# Mutating a minibinder against a Salinivibrio acetyltransferase

The target was UDP-4-amino-4,6-dideoxy-N-acetyl-beta-L-altrosamine N-acetyltransferase from Salinivibrio, or possibly one domain of it.

Target sequence: MQLIFSAVTHADSDTLWHWRNRPAVRQFMYTQHEISHDEHQAWFSHMLANTHRYFYIVYKRVDDQSEKPLGVVNLDLDSGNRTSATWAFYAAPDAPRGSGALMEFGALSLAFETLGVTQLNCEVLSHNQGVVRLHQRFGFRETPQSRQRTFSLPEGKTVEIVCLSLSADEWQQGASALQTKLNIDAVYEQRH

Starting binder, 63 residues: SRDPNVPNFQILIDGELRQFSLPRGASEEERRRRVEEVRRRYSPEDAERVVRKLERTYKSLRQ

Predicted starting complex, target first:
Amino acid sequence: MQLIFSAVTHADSDTLWHWRNRPAVRQFMYTQHEISHDEHQAWFSHMLANTHRYFYIVYKRVDDQSEKPLGVVNLDLDSGNRTSATWAFYAAPDAPRGSGALMEFGALSLAFETLGVTQLNCEVLSHNQGVVRLHQRFGFRETPQSRQRTFSLPEGKTVEIVCLSLSADEWQQGASALQTKLNIDAVYEQRH
Amino acid sequence: SRDPNVPNFQILIDGELRQFSLPRGASEEERRRRVEEVRRRYSPEDAERVVRKLERTYKSLRQ
Repeated sequence: MQLIFSAVTHADSDTLWHWRNRPAVRQFMYTQHEISHDEHQAWFSHMLANTHRYFYIVYKRVDDQSEKPLGVVNLDLDSGNRTSATWAFYAAPDAPRGSGALMEFGALSLAFETLGVTQLNCEVLSHNQGVVRLHQRFGFRETPQSRQRTFSLPEGKTVEIVCLSLSADEWQQGASALQTKLNIDAVYEQRH
Repeated sequence: SRDPNVPNFQILIDGELRQFSLPRGASEEERRRRVEEVRRRYSPEDAERVVRKLERTYKSLRQ
């Protein structure tokens, strides 16, 4: 099967807004409240103007005529000098089981190969244990700063902020085996 | 566009995303010509990044 990373355009604004606002997504994000349309539009316009931020809608293609949306991936270059980036993702509605692993493989390919970063970072709220485990399966390791910050959920429960990092060298050592295991024939990248 | 017969990828070079493609069914001779062109056109560091991904794309398309 094939993955398509389609760069987000203005036409995708409402799709991102609806997907990001799903309770299944919001419960694991820093912005927990339902995002208003005006709030989203302001953020979306600022995001698209930023030349160091890369947003994609990810599709799985099984045959030549159908593409299933898996979710959204973002990569942010930390300093514009390409030494490090931070990434995150969230799933589309009805994304198939295993979609997170597919998106992660493609995101790491974009970070280390397309953007040429040497270190990739992410932050995960600790109650999102499945995503922490997913990142660790791809070779991410907790940084020394991991779990030192906390976050208060709307219900008053406090969770830790898990900080993870992966190097380009570690990615390169394992990338071919991961690609084979996931049965990914190609990762296509599209810009509009 | 998402043409399934012309796979593509991008490499960030000098602050710009440069697009590269390899048609499905590209011969080994076509692959070699594209590799040689890339090595002539870009610095050794940038060319190696492009060539590595082009080679992996070629191998992936033969499965």

The site combined helical target residues, including E113, T114, L115 and Q179, with a stretch running from D185 to R191. The binder's first strand lay against target T114, Y188 and E189, while its second helix presented R49, K53 and R56 to target E113 and its surroundings.

All structures and outcomes here are a model's predictions of binding, not measurements. Every mutation was made in the binder, and each mutant was built on the running best and compared with it.

## 1. L12->F and K53->M

This double mutant underperformed the starting design in silico. Binder L12 had rested against target L115 and shared a backbone hydrogen bond with T114, while binder K53 had formed salt bridges with target E113 and E189. Phenylalanine added bulk and methionine removed a charge, so either could have been responsible. The model could not place the mutant reliably, and the starting design remained the running best.

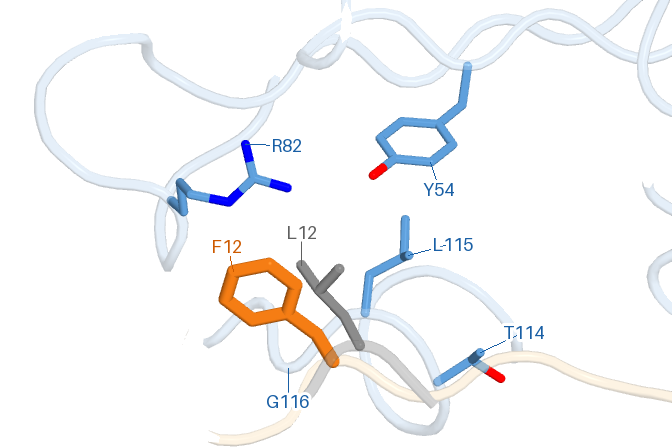
L12->F is shown with target T114, L115 and G116, with the old side chain in gray, the new one in orange and target residues in blue. The close-ups each come from a single predicted structure, whose polar contacts are dashed; only those that persist from model to model count as bonds in the text.

## 2. Q10->I

Q10->I was computed to be unfavorable and was dropped. Binder Q10 had hydrogen-bonded through its backbone to target T114 and E189, and had leaned on E189 and R191. No dependable pose emerged with isoleucine, whose branched, nonpolar side chain may have been a poor match for such polar neighbors.

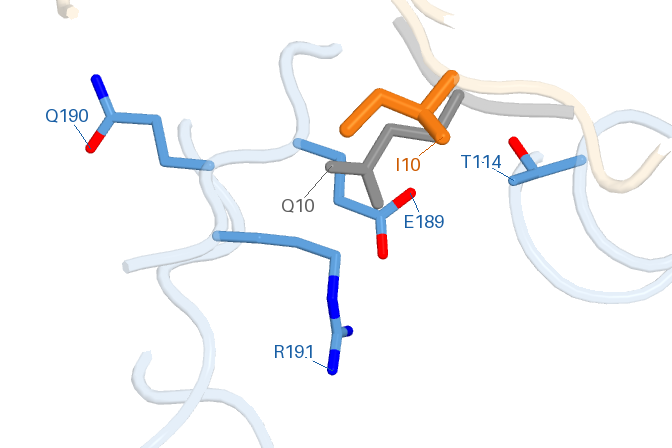
Q10->I is shown beside target T114, E189 and R191.

## 3. N8->I and S60->F

With N8->I and S60->F, the modelled interface improved, and this mutant became the running best. Binder S60 had hydrogen-bonded to target Q179 and the backbone of D185. F60 instead spread across target Q179, T180, N183, I184 and D185. An aromatic ring can cover both a hydrophobic side chain and the carbon-rich parts of polar ones, which may have suited this patch.

On the strand, binder N8's backbone hydrogen bond with target E189 gave way to packing of I8 against Y188. The pose also shifted: binder P7 left target Y188, while binder Q10 reached it and gained a hydrogen bond to the E189 backbone. Binder R2 came near the like-charged target R61. With both mutations arriving together, neither could claim the gain alone.

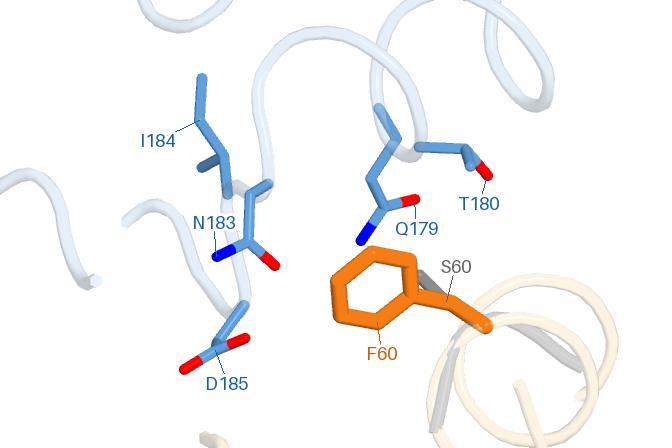
S60->F is shown with target Q179, T180, N183, I184 and D185, with the old binder laid onto the new pose.

## 4. I11->M

I11->M was predicted to diminish binding sharply, leaving no trustworthy pose, and was discarded. Binder I11 had only grazed target E113 and T114, so its contacts did not explain the loss. Isoleucine favors strands and may have helped to hold this one in shape.

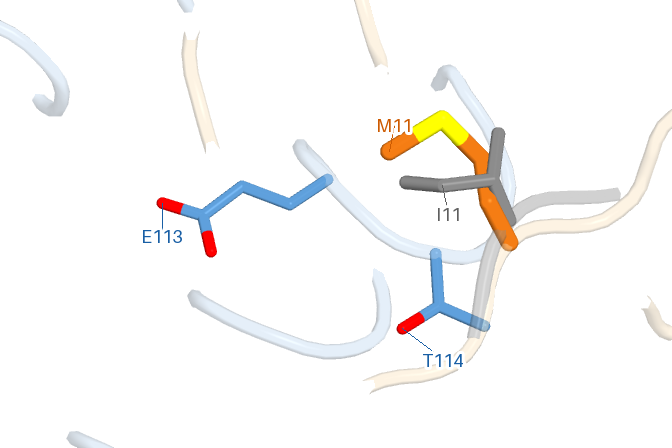
I11->M is shown near target E113 and T114.

## 5. F60->R

The F60->R mutant underperformed in silico, so phenylalanine stayed. Binder R60 formed a salt bridge with target D185 and hydrogen bonds to N183 and the I184 backbone. It still lay against N183, I184 and D185, but no longer covered Q179 or T180. Elsewhere, binder P4 and P7 engaged target Y188, while binder Q10 lost both its packing there and its hydrogen bond to the E189 backbone. The new polar contacts apparently did not make up for what was surrendered.

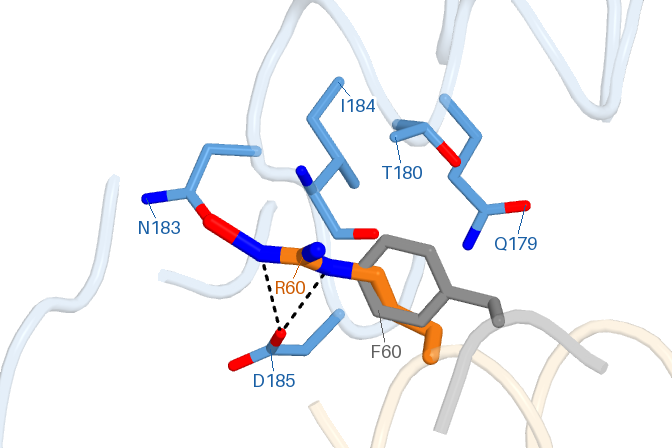
F60->R is shown with target Q179, T180, N183, I184 and D185.

## 6. I11->E

The modelled interface deteriorated greatly with I11->E, which was set aside without a reliable pose. Glutamate brought a negative charge near target E113, but repulsion could not account for the similar result with neutral methionine. A structural role for binder I11 would fit both mutants.

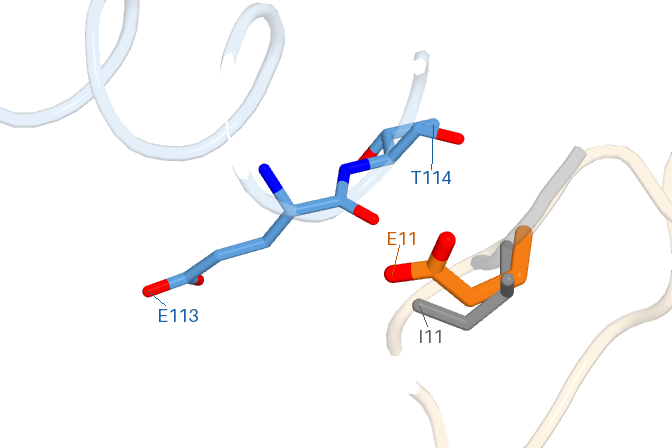
I11->E is shown near target E113 and T114, with the mutant laid onto the earlier design's pose.

## 7. L12->I

L12->I was computed to be highly unfavorable and was not kept. Binder L12 had paired its backbone with target T114 and nestled against L115, whereas the mutant could not be docked with confidence. Isoleucine is as large as leucine but branches closer to the backbone. The position therefore seemed sensitive to shape, in keeping with the earlier mutant containing F12.

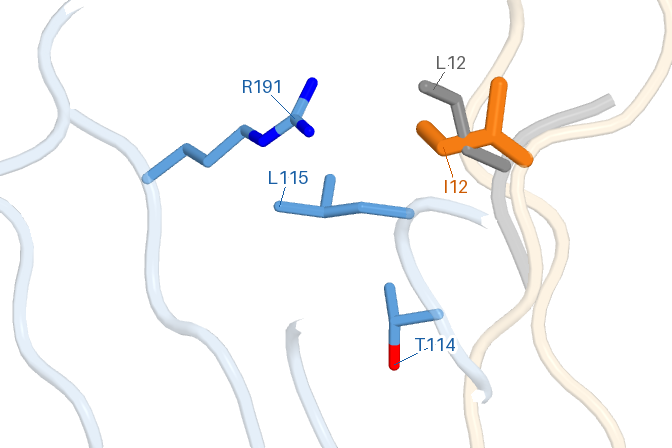
L12->I is shown beside target T114, L115 and R191.

## 8. P7->L and K53->E

Together, P7->L and K53->E underperformed by a wide margin in silico, and neither was carried forward. Binder P7 had only brushed target D185 and A186, while binder K53 had lain against E113 in a salt bridge. The mutant's placement was uncertain. Losing the lysine's charge was a plausible cause, shared with the mutant containing M53, but position 53 was never changed alone.

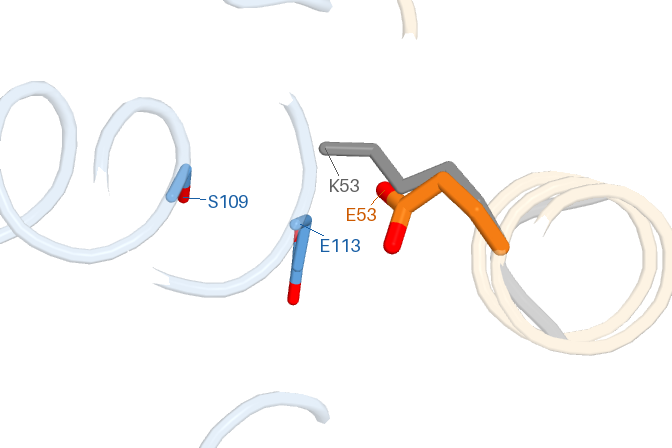
K53->E is shown with target S109 and E113, with the mutant laid onto the earlier design's pose.

## 9. R56->F

A steep fall in binding was predicted for R56->F, so arginine stayed. Binder R56 had formed a salt bridge with target E113, hydrogen-bonded to Q179 and stretched across A175 and S176. Phenylalanine could supply neither the charge nor the hydrogen bond, which probably explains why no convincing pose was found.

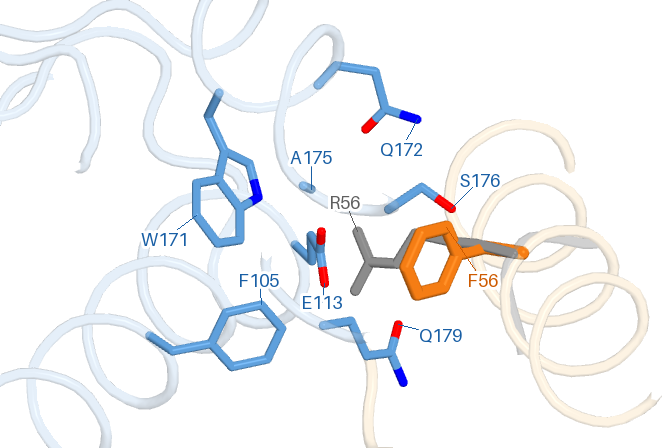
R56->F is shown with target E113, A175, S176 and Q179, with the mutant laid onto the earlier design's pose.

## 10. Q19->A and F60->K

The combination of Q19->A and F60->K was computed to be strongly unfavorable and was rejected. Binder Q19 had made only glancing contact with target Y188, whereas binder F60 had covered the patch from Q179 to D185. The mutant had no reliable pose. Losing the ring was the likelier cause, given the result with R60, although Q19->A may have contributed.

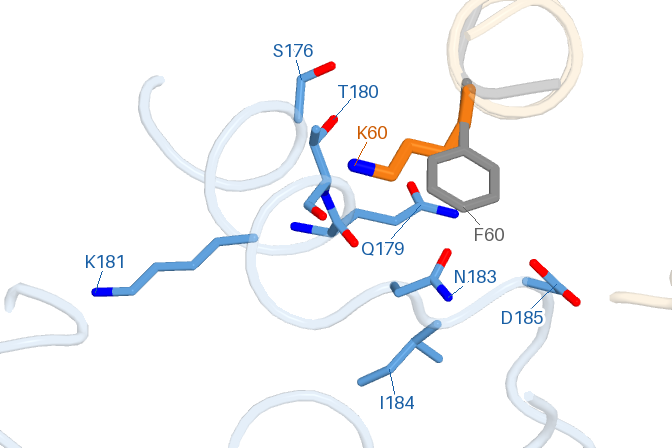
F60->K is shown with target Q179, T180, N183, I184 and D185, with the mutant laid onto the earlier design's pose.

## 11. P4->G

P4->G was predicted to diminish binding, and the running best was unchanged. Binder P4, in a loop, had skimmed target Q2 and D64, while G4 made no lasting contact. Binder R2 also moved away from target R61, which should have eased repulsion. These contacts explained little, though glycine may have made the loop too flexible.

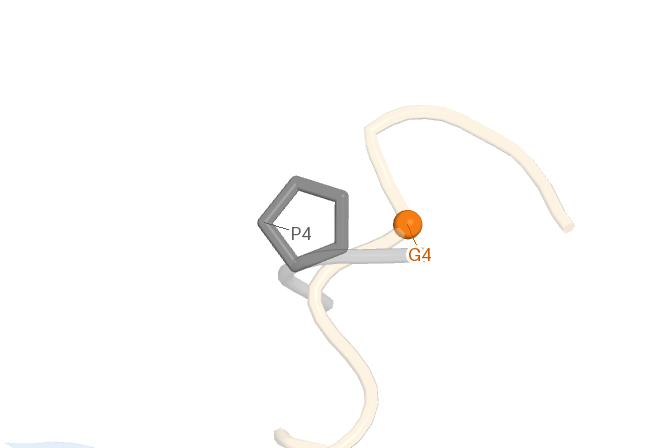
P4->G is shown with the old binder laid onto the new pose and no target residue close enough to draw.

## 12. L17->F

The modelled interface deteriorated with L17->F, and leucine was retained. On the binder's second strand, L17 had rested on target E189 and R191. F17 kept R191 but exchanged E189 for T114 and L115, and binder Q10 lost its packing against target Y188. The larger ring may have disturbed the neighboring strand's fit.

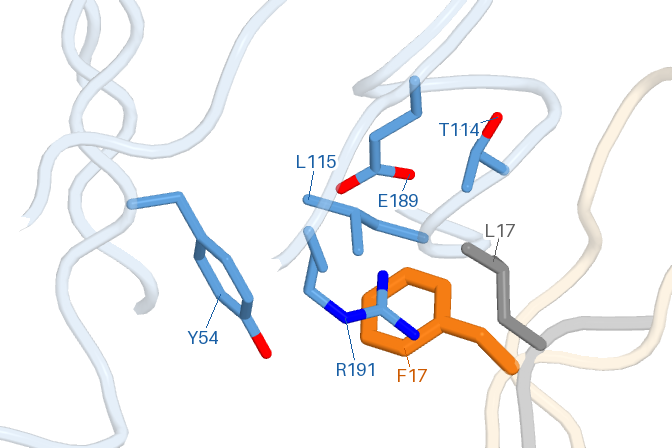
L17->F is shown with target T114, L115, E189 and R191.

## 13. Q10->L

The Q10->L mutant underperformed badly in silico, yielded no dependable pose and was dropped. Besides its backbone bond to target T114, binder Q10 had lain against Y188 and E189 and hydrogen-bonded through its side chain to the E189 backbone. Leucine could not make that last bond. Taken with the isoleucine mutant, this suggested that the position suited an unbranched chain with a polar tip.

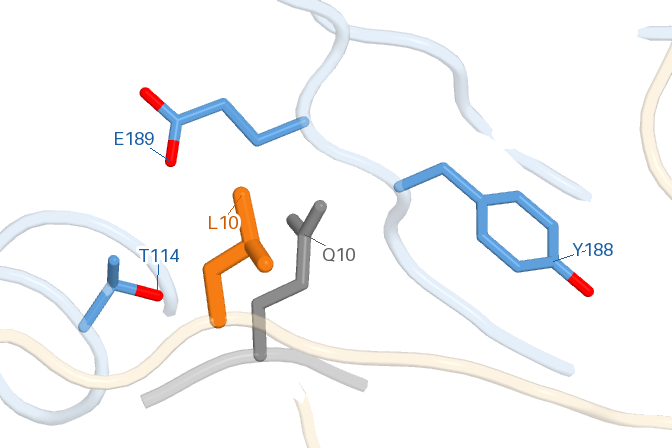
Q10->L is shown beside target T114, Y188 and E189.

## 14. V6->A and R31->Y

V6->A and R31->Y were together predicted to boost binding, and the mutant became the running best. Neither position, on the binder's first strand and first helix respectively, touched the target consistently before or after. Binder R2 no longer sat near the like-charged target R61, but that had also happened with P4->G. The contacts thus left the gain unexplained, and it could not be assigned to either mutation.

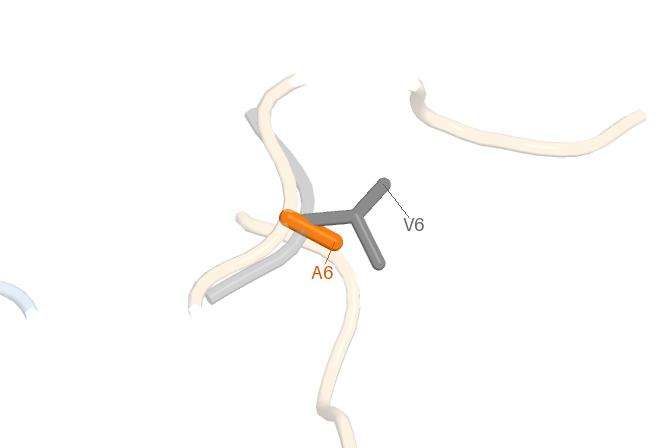
V6->A is shown with no target residue close enough to draw.

## 15. R49->W

R49->W was computed to be very unfavorable and was discarded. Binder R49 had hydrogen-bonded to the backbone of target E113 and T114. Arginine's flexible, donor-rich side chain suits exposed backbone carbonyls, and the bulky indole probably could not reproduce that arrangement. The model did not settle on a pose for this mutant.

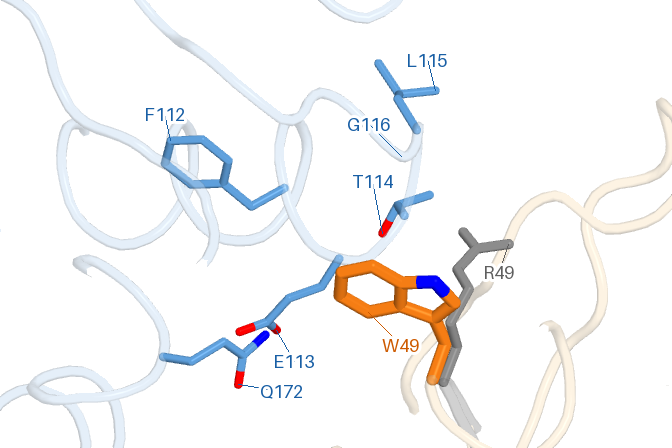
R49->W is shown with target E113, T114, L115 and G116.

## 16. P7->V

The P7->V mutant outperformed the running best in silico and replaced it. Binder P7 had rested on target D185, whereas V7 only brushed D185 and A186, so added contact was not the explanation. Valine favors strands and restores the backbone NH that proline lacks, which may have steadied the first strand. Leucine here had been tried only alongside K53->E, so its own effect remained unknown.

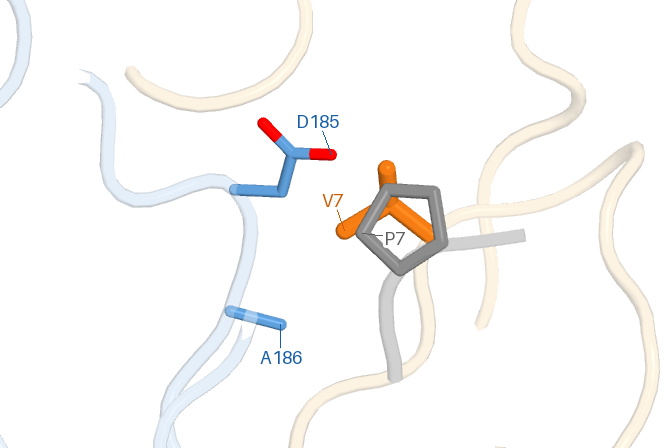
P7->V is shown near target D185 and A186.

## The resulting design and what the target wants

The overall best carried V6->A, P7->V, N8->I, R31->Y and S60->F. It far outperformed the starting design in silico, and its interface was predicted with confidence.

Final binder: SRDPNAVIFQILIDGELRQFSLPRGASEEEYRRRVEEVRRRYSPEDAERVVRKLERTYKFLRQ

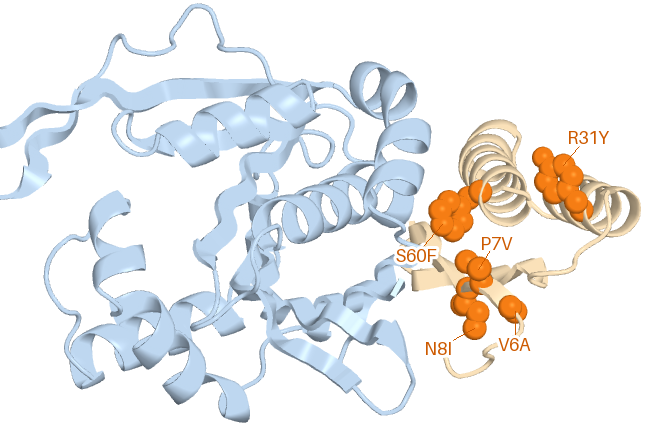
The final complex is shown with the target in pale blue, the binder in pale orange and the side chains that differ from the start as orange spheres.

On the binder's strands, the predictions favored glutamine at 10, bonding to target T114 and E189, and leucines at 12 and 17, against target L115 and R191 respectively. Binder I8 added hydrophobic packing on target Y188, although it was never tested alone.

On the second helix, they favored positive, hydrogen-bonding side chains around target E113: binder R49 for the backbone there, with K53 and R56 for salt bridges. Further along, they favored phenylalanine at 60 across target Q179, T180 and N183 to D185. Binder R24, R52 and Q63 also met target D185, Q172 and T180 respectively, but were never mutated.

The predictions argued against aromatic rings at binder positions 17, 49 and 56, branched hydrophobic residues at 10, reshaping L12, and a positive charge at 60. They also favored keeping P4 and I11 and using valine at 7, so residues with little target contact still deserved care.